Minibinder designs against DNA protection during starvation protein

The target is DNA protection during starvation protein from Alphaproteobacteria.

Target sequence: MTTKPSLRSTRNSLPSNTKTVSIQLLNARLADGIDLALTIKQAHWNIKGSSFYGVHTMLDTFRGELDNFNDTMAERVAALGGIALGTVPDVSKSKLPTYPTNVLKIPDHVHALIERYAAFTQSIRENIDAADEAGDMDTADIFTEISRGIEKQLWFLESLVYDEK

Starting binder sequence: GVPELEKLLAIVDAAIKINDALLNEVMKEVEATPGDPDEQDKYTILAAKTNKTIMDLLEIAAALEEEIERQSQ

The predicted pose of the binder on its target:
Amino acid sequence: MTTKPSLRSTRNSLPSNTKTVSIQLLNARLADGIDLALTIKQAHWNIKGSSFYGVHTMLDTFRGELDNFNDTMAERVAALGGIALGTVPDVSKSKLPTYPTNVLKIPDHVHALIERYAAFTQSIRENIDAADEAGDMDTADIFTEISRGIEKQLWFLESLVYDEK
Amino acid sequence: GVPELEKLLAIVDAAIKINDALLNEVMKEVEATPGDPDEQDKYTILAAKTNKTIMDLLEIAAALEEEIERQSQ
Repeated sequence: MTTKPSLRSTRNSLPSNTKTVSIQLLNARLADGIDLALTIKQAHWNIKGSSFYGVHTMLDTFRGELDNFNDTMAERVAALGGIALGTVPDVSKSKLPTYPTNVLKIPDHVHALIERYAAFTQSIRENIDAADEAGDMDTADIFTEISRGIEKQLWFLESLVYDEK
Repeated sequence: GVPELEKLLAIVDAAIKINDALLNEVMKEVEATPGDPDEQDKYTILAAKTNKTIMDLLEIAAALEEEIERQSQ
């Protein structure tokens, strides 16, 4: 089922076209963010290796931070008069690569996570510029906040596999 | 003078109409590709750029209208 955004009346003074573009950007990244949240838990449940406890615990921290970012995006959609789209069919439209289900070792999981994080950070960075161009600096600021948070998590992940190069 | 400013405003108004038509077609493409998120992103980014162009042209039009009003007083 395809659900198009509908603009509810709000006292938010942004132009209607600006709100529509922002809602589309936010819902697209919300789908990616929810996909990543599920992917983090998939890794959290299935990792094996000598760094188990540290990676296991770190991934739960990352999930908690991502949940907050996803909430921020969804609530911005609502504040703009849109409908946040976070059901399974909407999340299936994520741009993130499909996560492998036949991986066990921590370095392999971390490399797979890095690929998804890199794709997400790239899309978020592009959307900072797009939100700014559309005239919605607050949505651009939200994406900037998420970009910094996700890039920090990416740095942690890359640091775990640095010596393998 | 006022006649030359009105010529400039007419040009800006035509550009706004052209870019508004472009934005409408781009938004149709966003809505037409629900199963292709990469294409949706590309069209959404293009819509953002087109909307910025419209907003910039509206600012130019407003400046021309203010100057026409000022010179007409």

All structures and binding effects described here come from computation, and none has been measured.

The first design makes the substitution A48->F in the binder's second helix and is predicted to bind far worse than the start. A48 rests against target A130 and A134, whereas the phenylalanine variant has no reliably modelled complex. The ring probably needs more room than the target helix leaves. The start remains the incumbent, the best design so far.

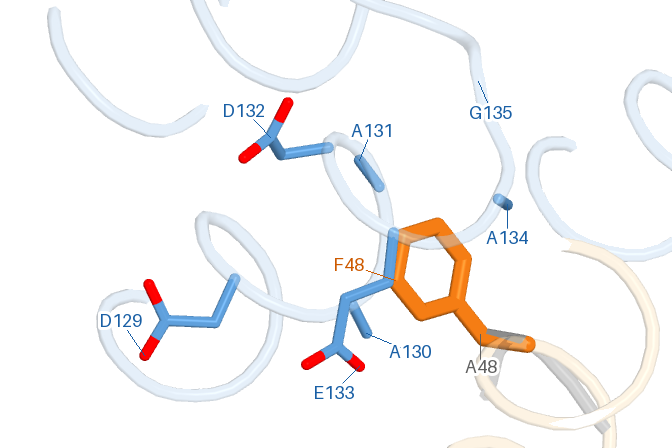
A48->F on the earlier pose near target A130 and A134, with the old side chain gray, the new one orange and target residues blue. Throughout, dashed lines are the polar contacts of just the one model drawn; the discussion ignores those that don't recur across predictions.

K49->E, one residue along, is predicted to be very harmful. The lysine forms a salt bridge with target E133, and with glutamate no convincing pose emerges. Reversing the charge likely turns attraction into repulsion, so K49 stays.

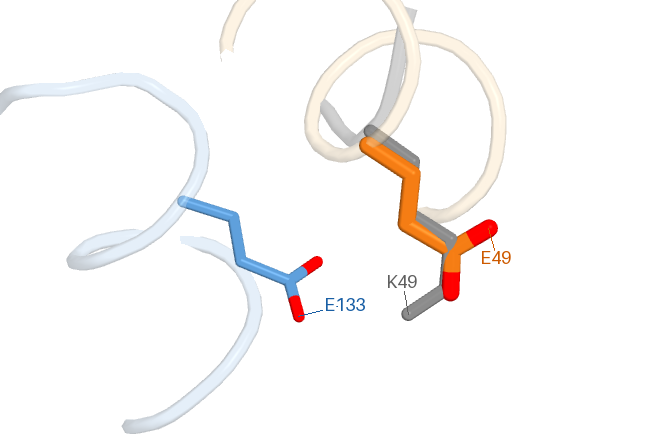
K49->E beside target E133.

With Q40->S, earlier in the second helix, predicted binding is about the same. Glutamine only grazes target Q24 and the shorter serine makes no lasting contact, so there seems little to lose. The incumbent is unchanged.

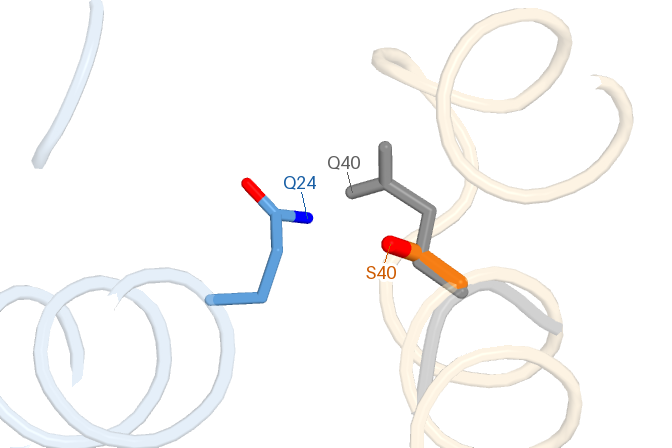
Q40->S with target Q24.

In the first helix, M27->Y gives a design predicted to bind more weakly. Methionine lies against target T20, while the tyrosine variant cannot be placed with confidence. A flexible chain may follow this surface better than a rigid ring does, and M27 is kept.

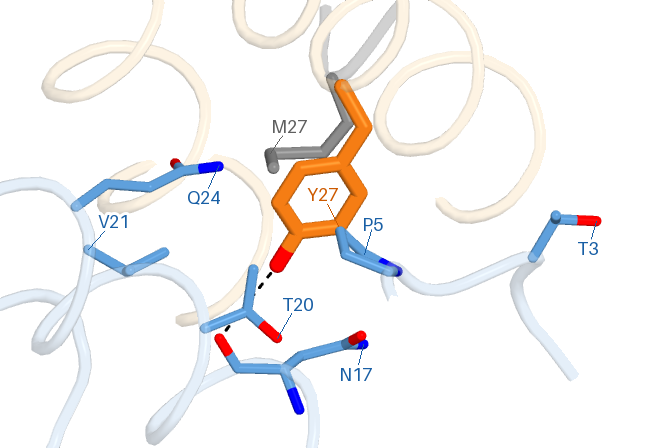
M27->Y near target N17, T20, V21 and Q24.

A62->D, late in the second helix, is predicted to be helpful, and this design becomes the incumbent. Neither residue holds a steady target contact here, so direct contacts do not explain the gain. Elsewhere, binder A48 now meets target E133, and binder N51 gains a hydrogen bond to that residue's backbone.

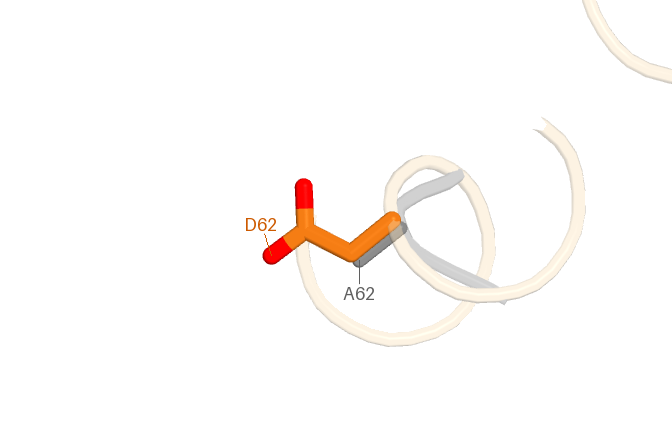
A62->D, with the old binder laid onto the new pose and no target residue close enough to draw.

P34->E, in the loop between the binder's helices, is predicted to be harmless but no help. Proline has no stable contact, whereas glutamate forms a salt bridge with target K93. The pose shifts, adding hydrogen bonds to target Q24 and T18 but separating binder M27 from target N17 and T20, and binder T44 from target V21. These changes may cancel, and the substitution is not kept.

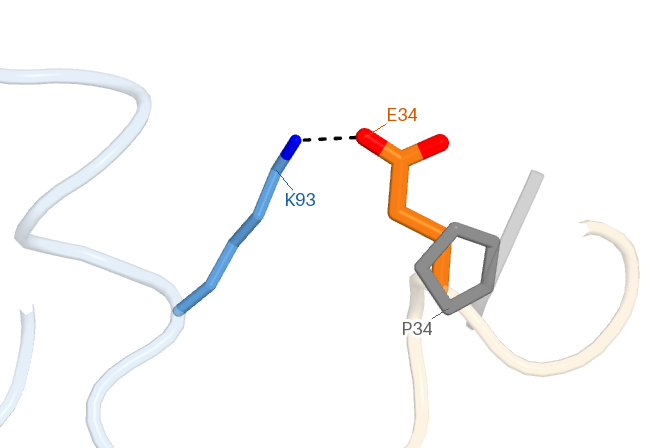
P34->E next to target K93.

The design carrying N51->R, midway along the second helix, is predicted to bind much more weakly. Asparagine hydrogen-bonds to the backbone of target E133 and A134, and arginine leaves no dependable pose. Its long, charged side chain is probably hard to accommodate here. The incumbent stands.

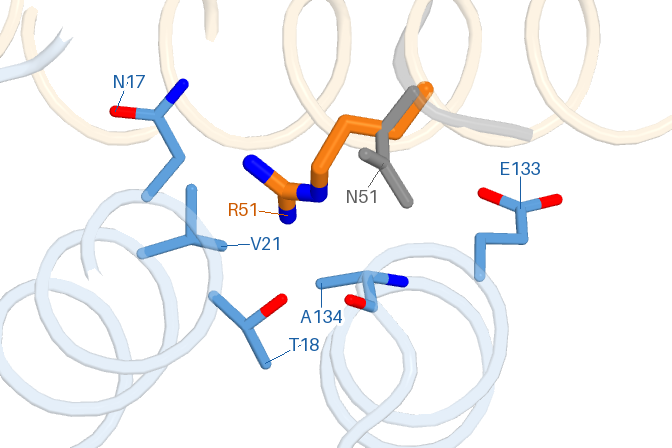
N51->R on the earlier pose, among target N17, T18, V21, E133 and A134.

At the same position, N51->I is predicted to bind better and joins A62->D in the incumbent. Isoleucine gives up the hydrogen bonds to the target backbone and settles against target N17 and A134, while binder A48 loses touch with target E133. Burying a polar group costs it its bonds to water, so compact nonpolar packing may be worth more here than the hydrogen bonds it replaces.

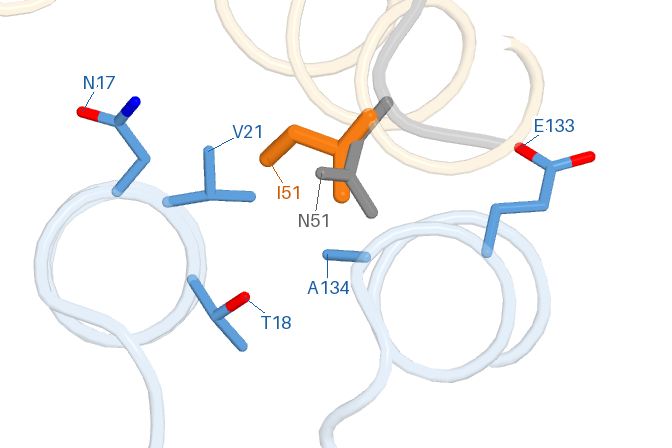
N51->I with target N17, T18, V21, E133 and A134.

On this new background, the loop substitution P34->E leaves predicted binding essentially unchanged. Glutamate again pairs with target K93 where proline has no steady partner. Binder Q40 and I51 gain contacts, but binder M27 and T44 lose some. An exposed salt bridge may add little in competition with water, and P34 stays.

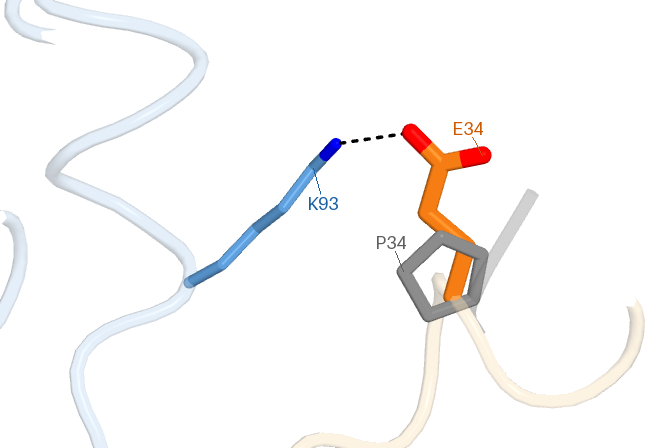
P34->E and target K93.

A48->W, in the second helix, is predicted to be severely harmful and is dropped. The alanine's fit against target A130 and A134 gives way to an uncertain pose. Both aromatic replacements fare badly, which suggests that the helices approach too closely here for a large side chain.

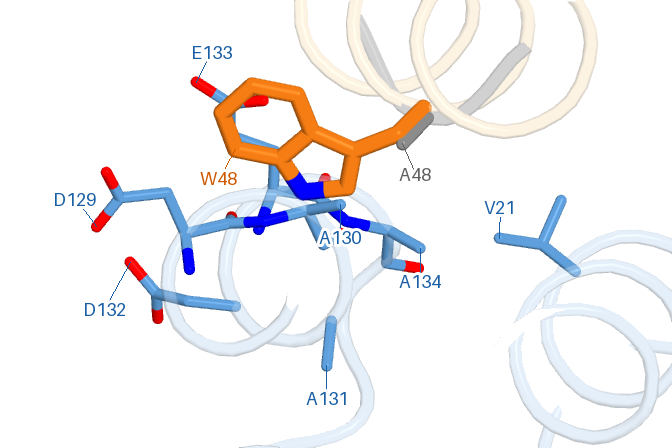
A48->W on the earlier pose, near target V21, A130 and A134.

At the start of the second helix, P37->E is predicted to bind worse. Proline sits against target K93 and K95, but glutamate only brushes K93. Nearby opposite charges do not guarantee a salt bridge, and the ring's packing or rigidity probably matters more. P37 is retained.

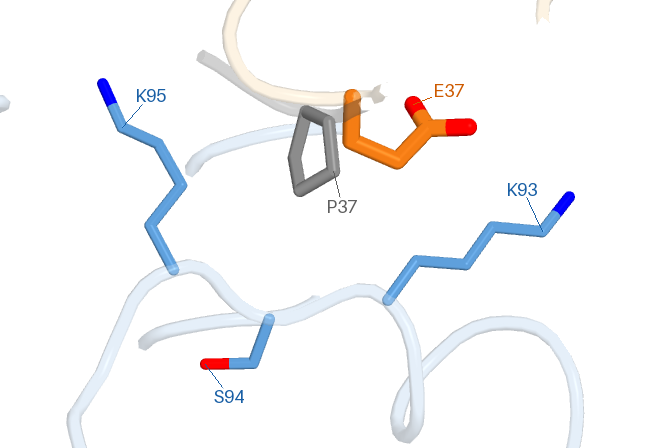
P37->E beside target K93, S94 and K95.

K17->E, in the first helix, yields a design predicted to bind more tightly, and it takes over as the incumbent. Lysine has no persistent contact, while glutamate lies against target L7. The pose shifts, bringing binder D13 onto target L7, binder D20 into a hydrogen bond with target T10, and binder I51 onto target L14. This end of the target carries K4, R8 and R11, so exchanging a positive charge for a negative one may ease its approach, although binder E17 shows no salt bridge itself.

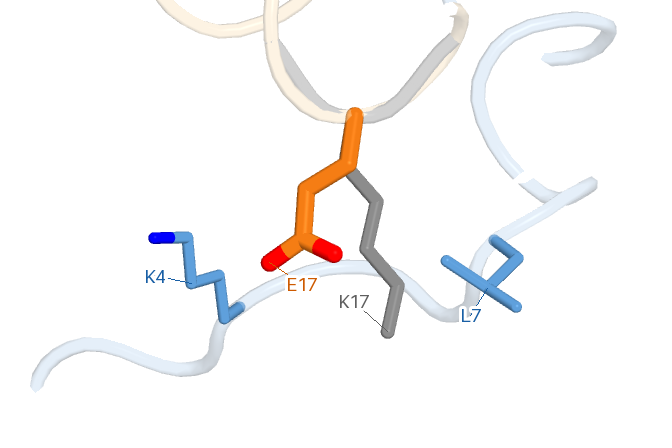
K17->E near target K4 and L7, with the old binder laid onto the new pose.

One helical turn later, D20->E is predicted to be neutral. Both acids touch and hydrogen-bond to target T10, though binder D13 loses its contact with target L7. The site appears to tolerate either length, and the incumbent keeps D20.

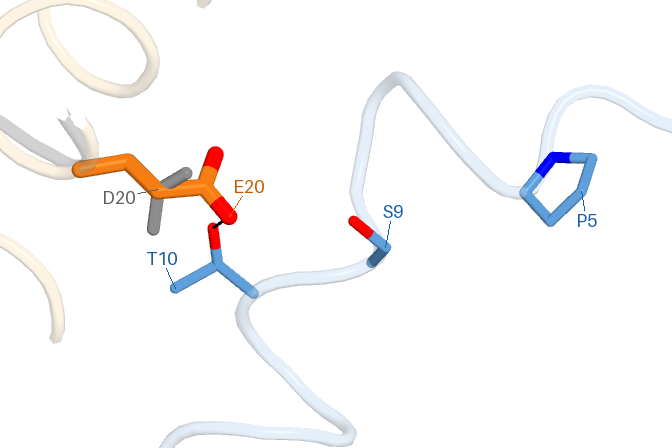
D20->E with target P5, S9 and T10.

Predicted binding is far worse with L23->Y, also in the first helix. Leucine rests on target N17, whereas the variant adopts a different pose in which tyrosine merely skims target E126, N127 and A130. The larger ring presumably does not fit the original arrangement, so L23 stays.

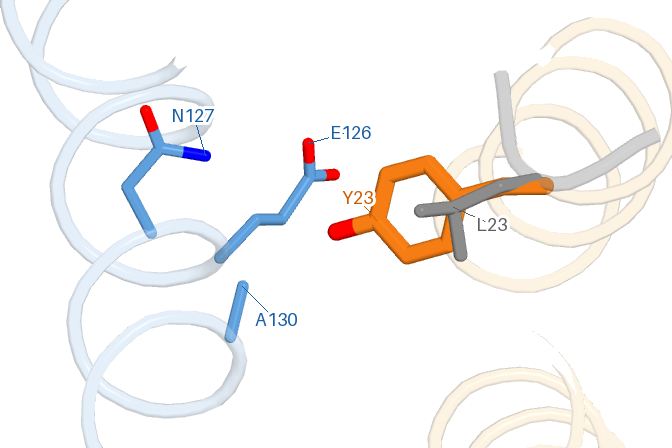
L23->Y near target E126, N127 and A130, with the old binder laid onto the new pose.

Back in the second helix, I51->W is predicted to bind much more weakly and is set aside. Isoleucine nestles among target L14, N17 and A134, but tryptophan produces no trustworthy pose. Being hydrophobic seems insufficient when the side chain is this bulky.

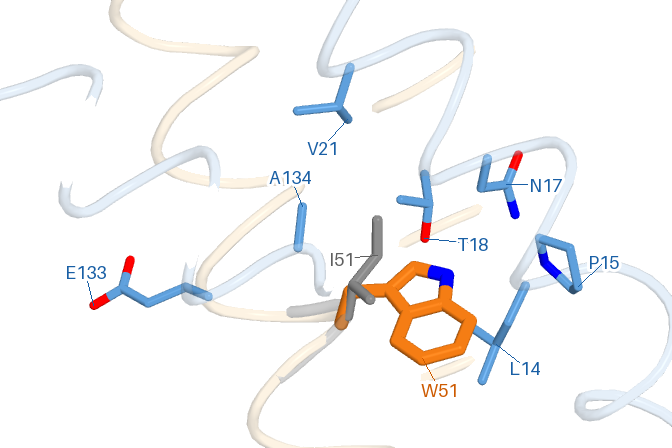
I51->W on the earlier pose, among target L14, N17, V21 and A134.

I51->L is predicted to bind about as well as the incumbent, which keeps its isoleucine. Leucine preserves the contacts with target N17 and A134 and exchanges target L14 for V21. Binder I54 also leaves target L14, while new contacts appear at target S6, T10 and K93. Taken together, the variants at position 51 point to a preference for a medium-sized aliphatic side chain.

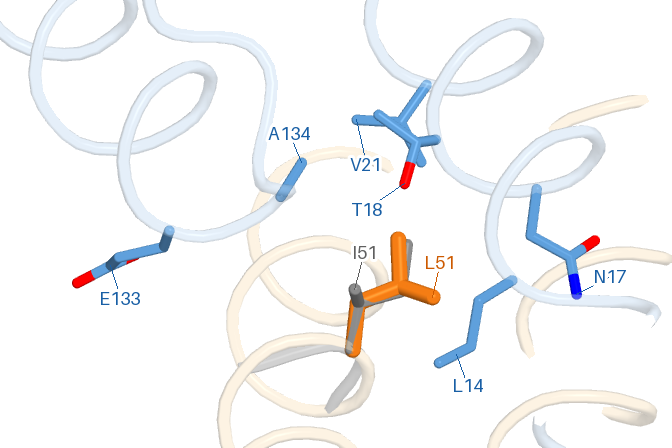
I51->L with target L14, N17, V21 and A134.

Further along the second helix, L58->D is predicted to be harmful and is not carried forward. Leucine leans on target R11, but aspartate finds no steady partner despite its complementary charge. The pose shifts, and the contacts that binder D13, D20 and I51 gained with K17->E are lost. Arginine has a hydrocarbon stem as well as a charged tip, and leucine may be using that surface.

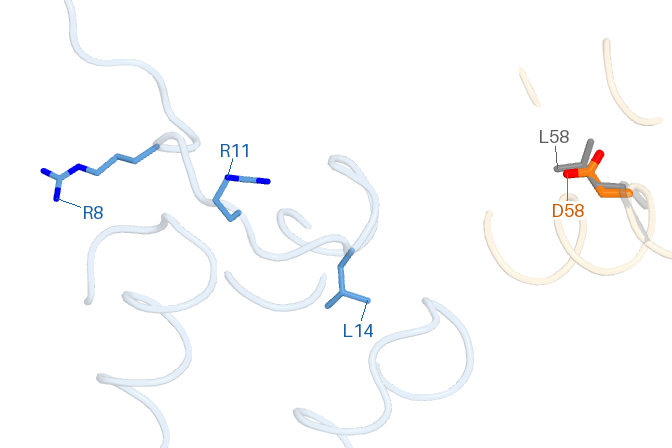
L58->D near target R8, R11 and L14.

I45->Y, in the same helix, makes no appreciable difference to predicted binding, so the incumbent holds. Isoleucine scarcely reaches target E126 and A130, whereas tyrosine presses against target L25, E126 and A130 and hydrogen-bonds to target E126 and N127. Binder L58 also reaches target R8, but binder A48 loses target A134. That loss, or the cost of burying polar groups, may offset the added contacts.

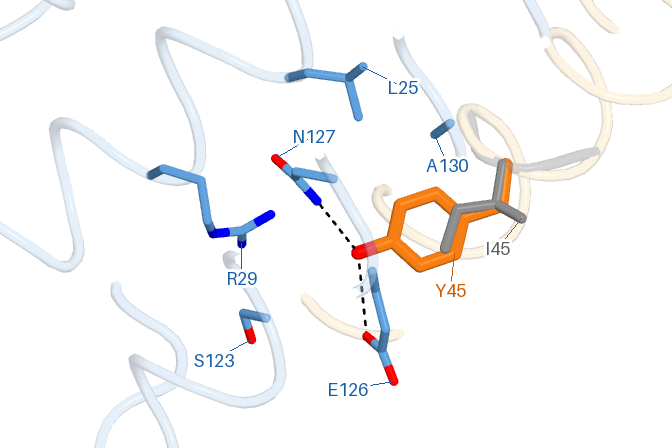
I45->Y among target L25, E126, N127 and A130.

The best design overall is K17->E + N51->I + A62->D, which is predicted to bind far better than the start and has a confidently modelled interface.

Final binder sequence: GVPELEKLLAIVDAAIEINDALLNEVMKEVEATPGDPDEQDKYTILAAKTIKTIMDLLEIADALEEEIERQSQ

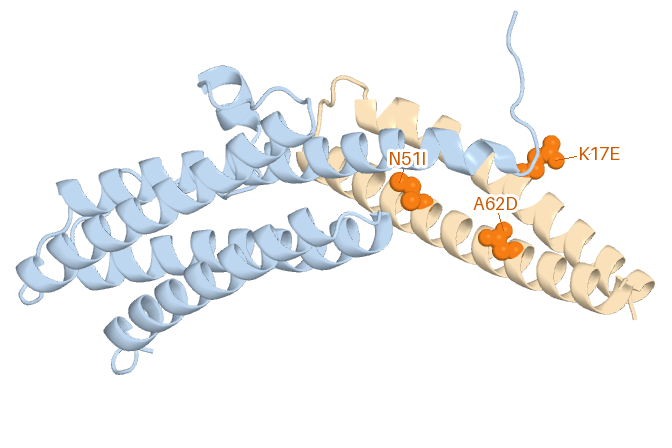
The whole final complex, with the target pale blue, the binder pale orange and the side chains from K17->E + N51->I + A62->D as orange spheres.

The predictions favor a binder with a closely fitted center. Binder position 48 should stay small against target A130 and A134, and position 51 suits isoleucine or leucine against target N17 and A134. Binder L23 and M27 cover the target helix around N17, T20 and V21, with binder V30 and T44, neither of which is varied, extending the patch to target Q24. At the ends, packing by binder P37 on target K93 and K95, and by binder L58 on target R11, is favored over an acid at either position.

Around this center, the predictions favor complementary charge. Binder position 49 calls for a positive side chain facing target E133, and position 17 does better with glutamate than lysine near target L7. In the final model, binder D13 and E65 pair with target R8, binder D62 with target R11, binder D38 with target K95, and binder D41 with target R29 and K95, although the worth of each bridge is not isolated. The changes to avoid are aromatic rings at binder positions 23, 27 and 48, arginine or tryptophan at 51, and acids at 37, 49 and 58. Extra contacts from positions 34 and 45 bring no predicted gain.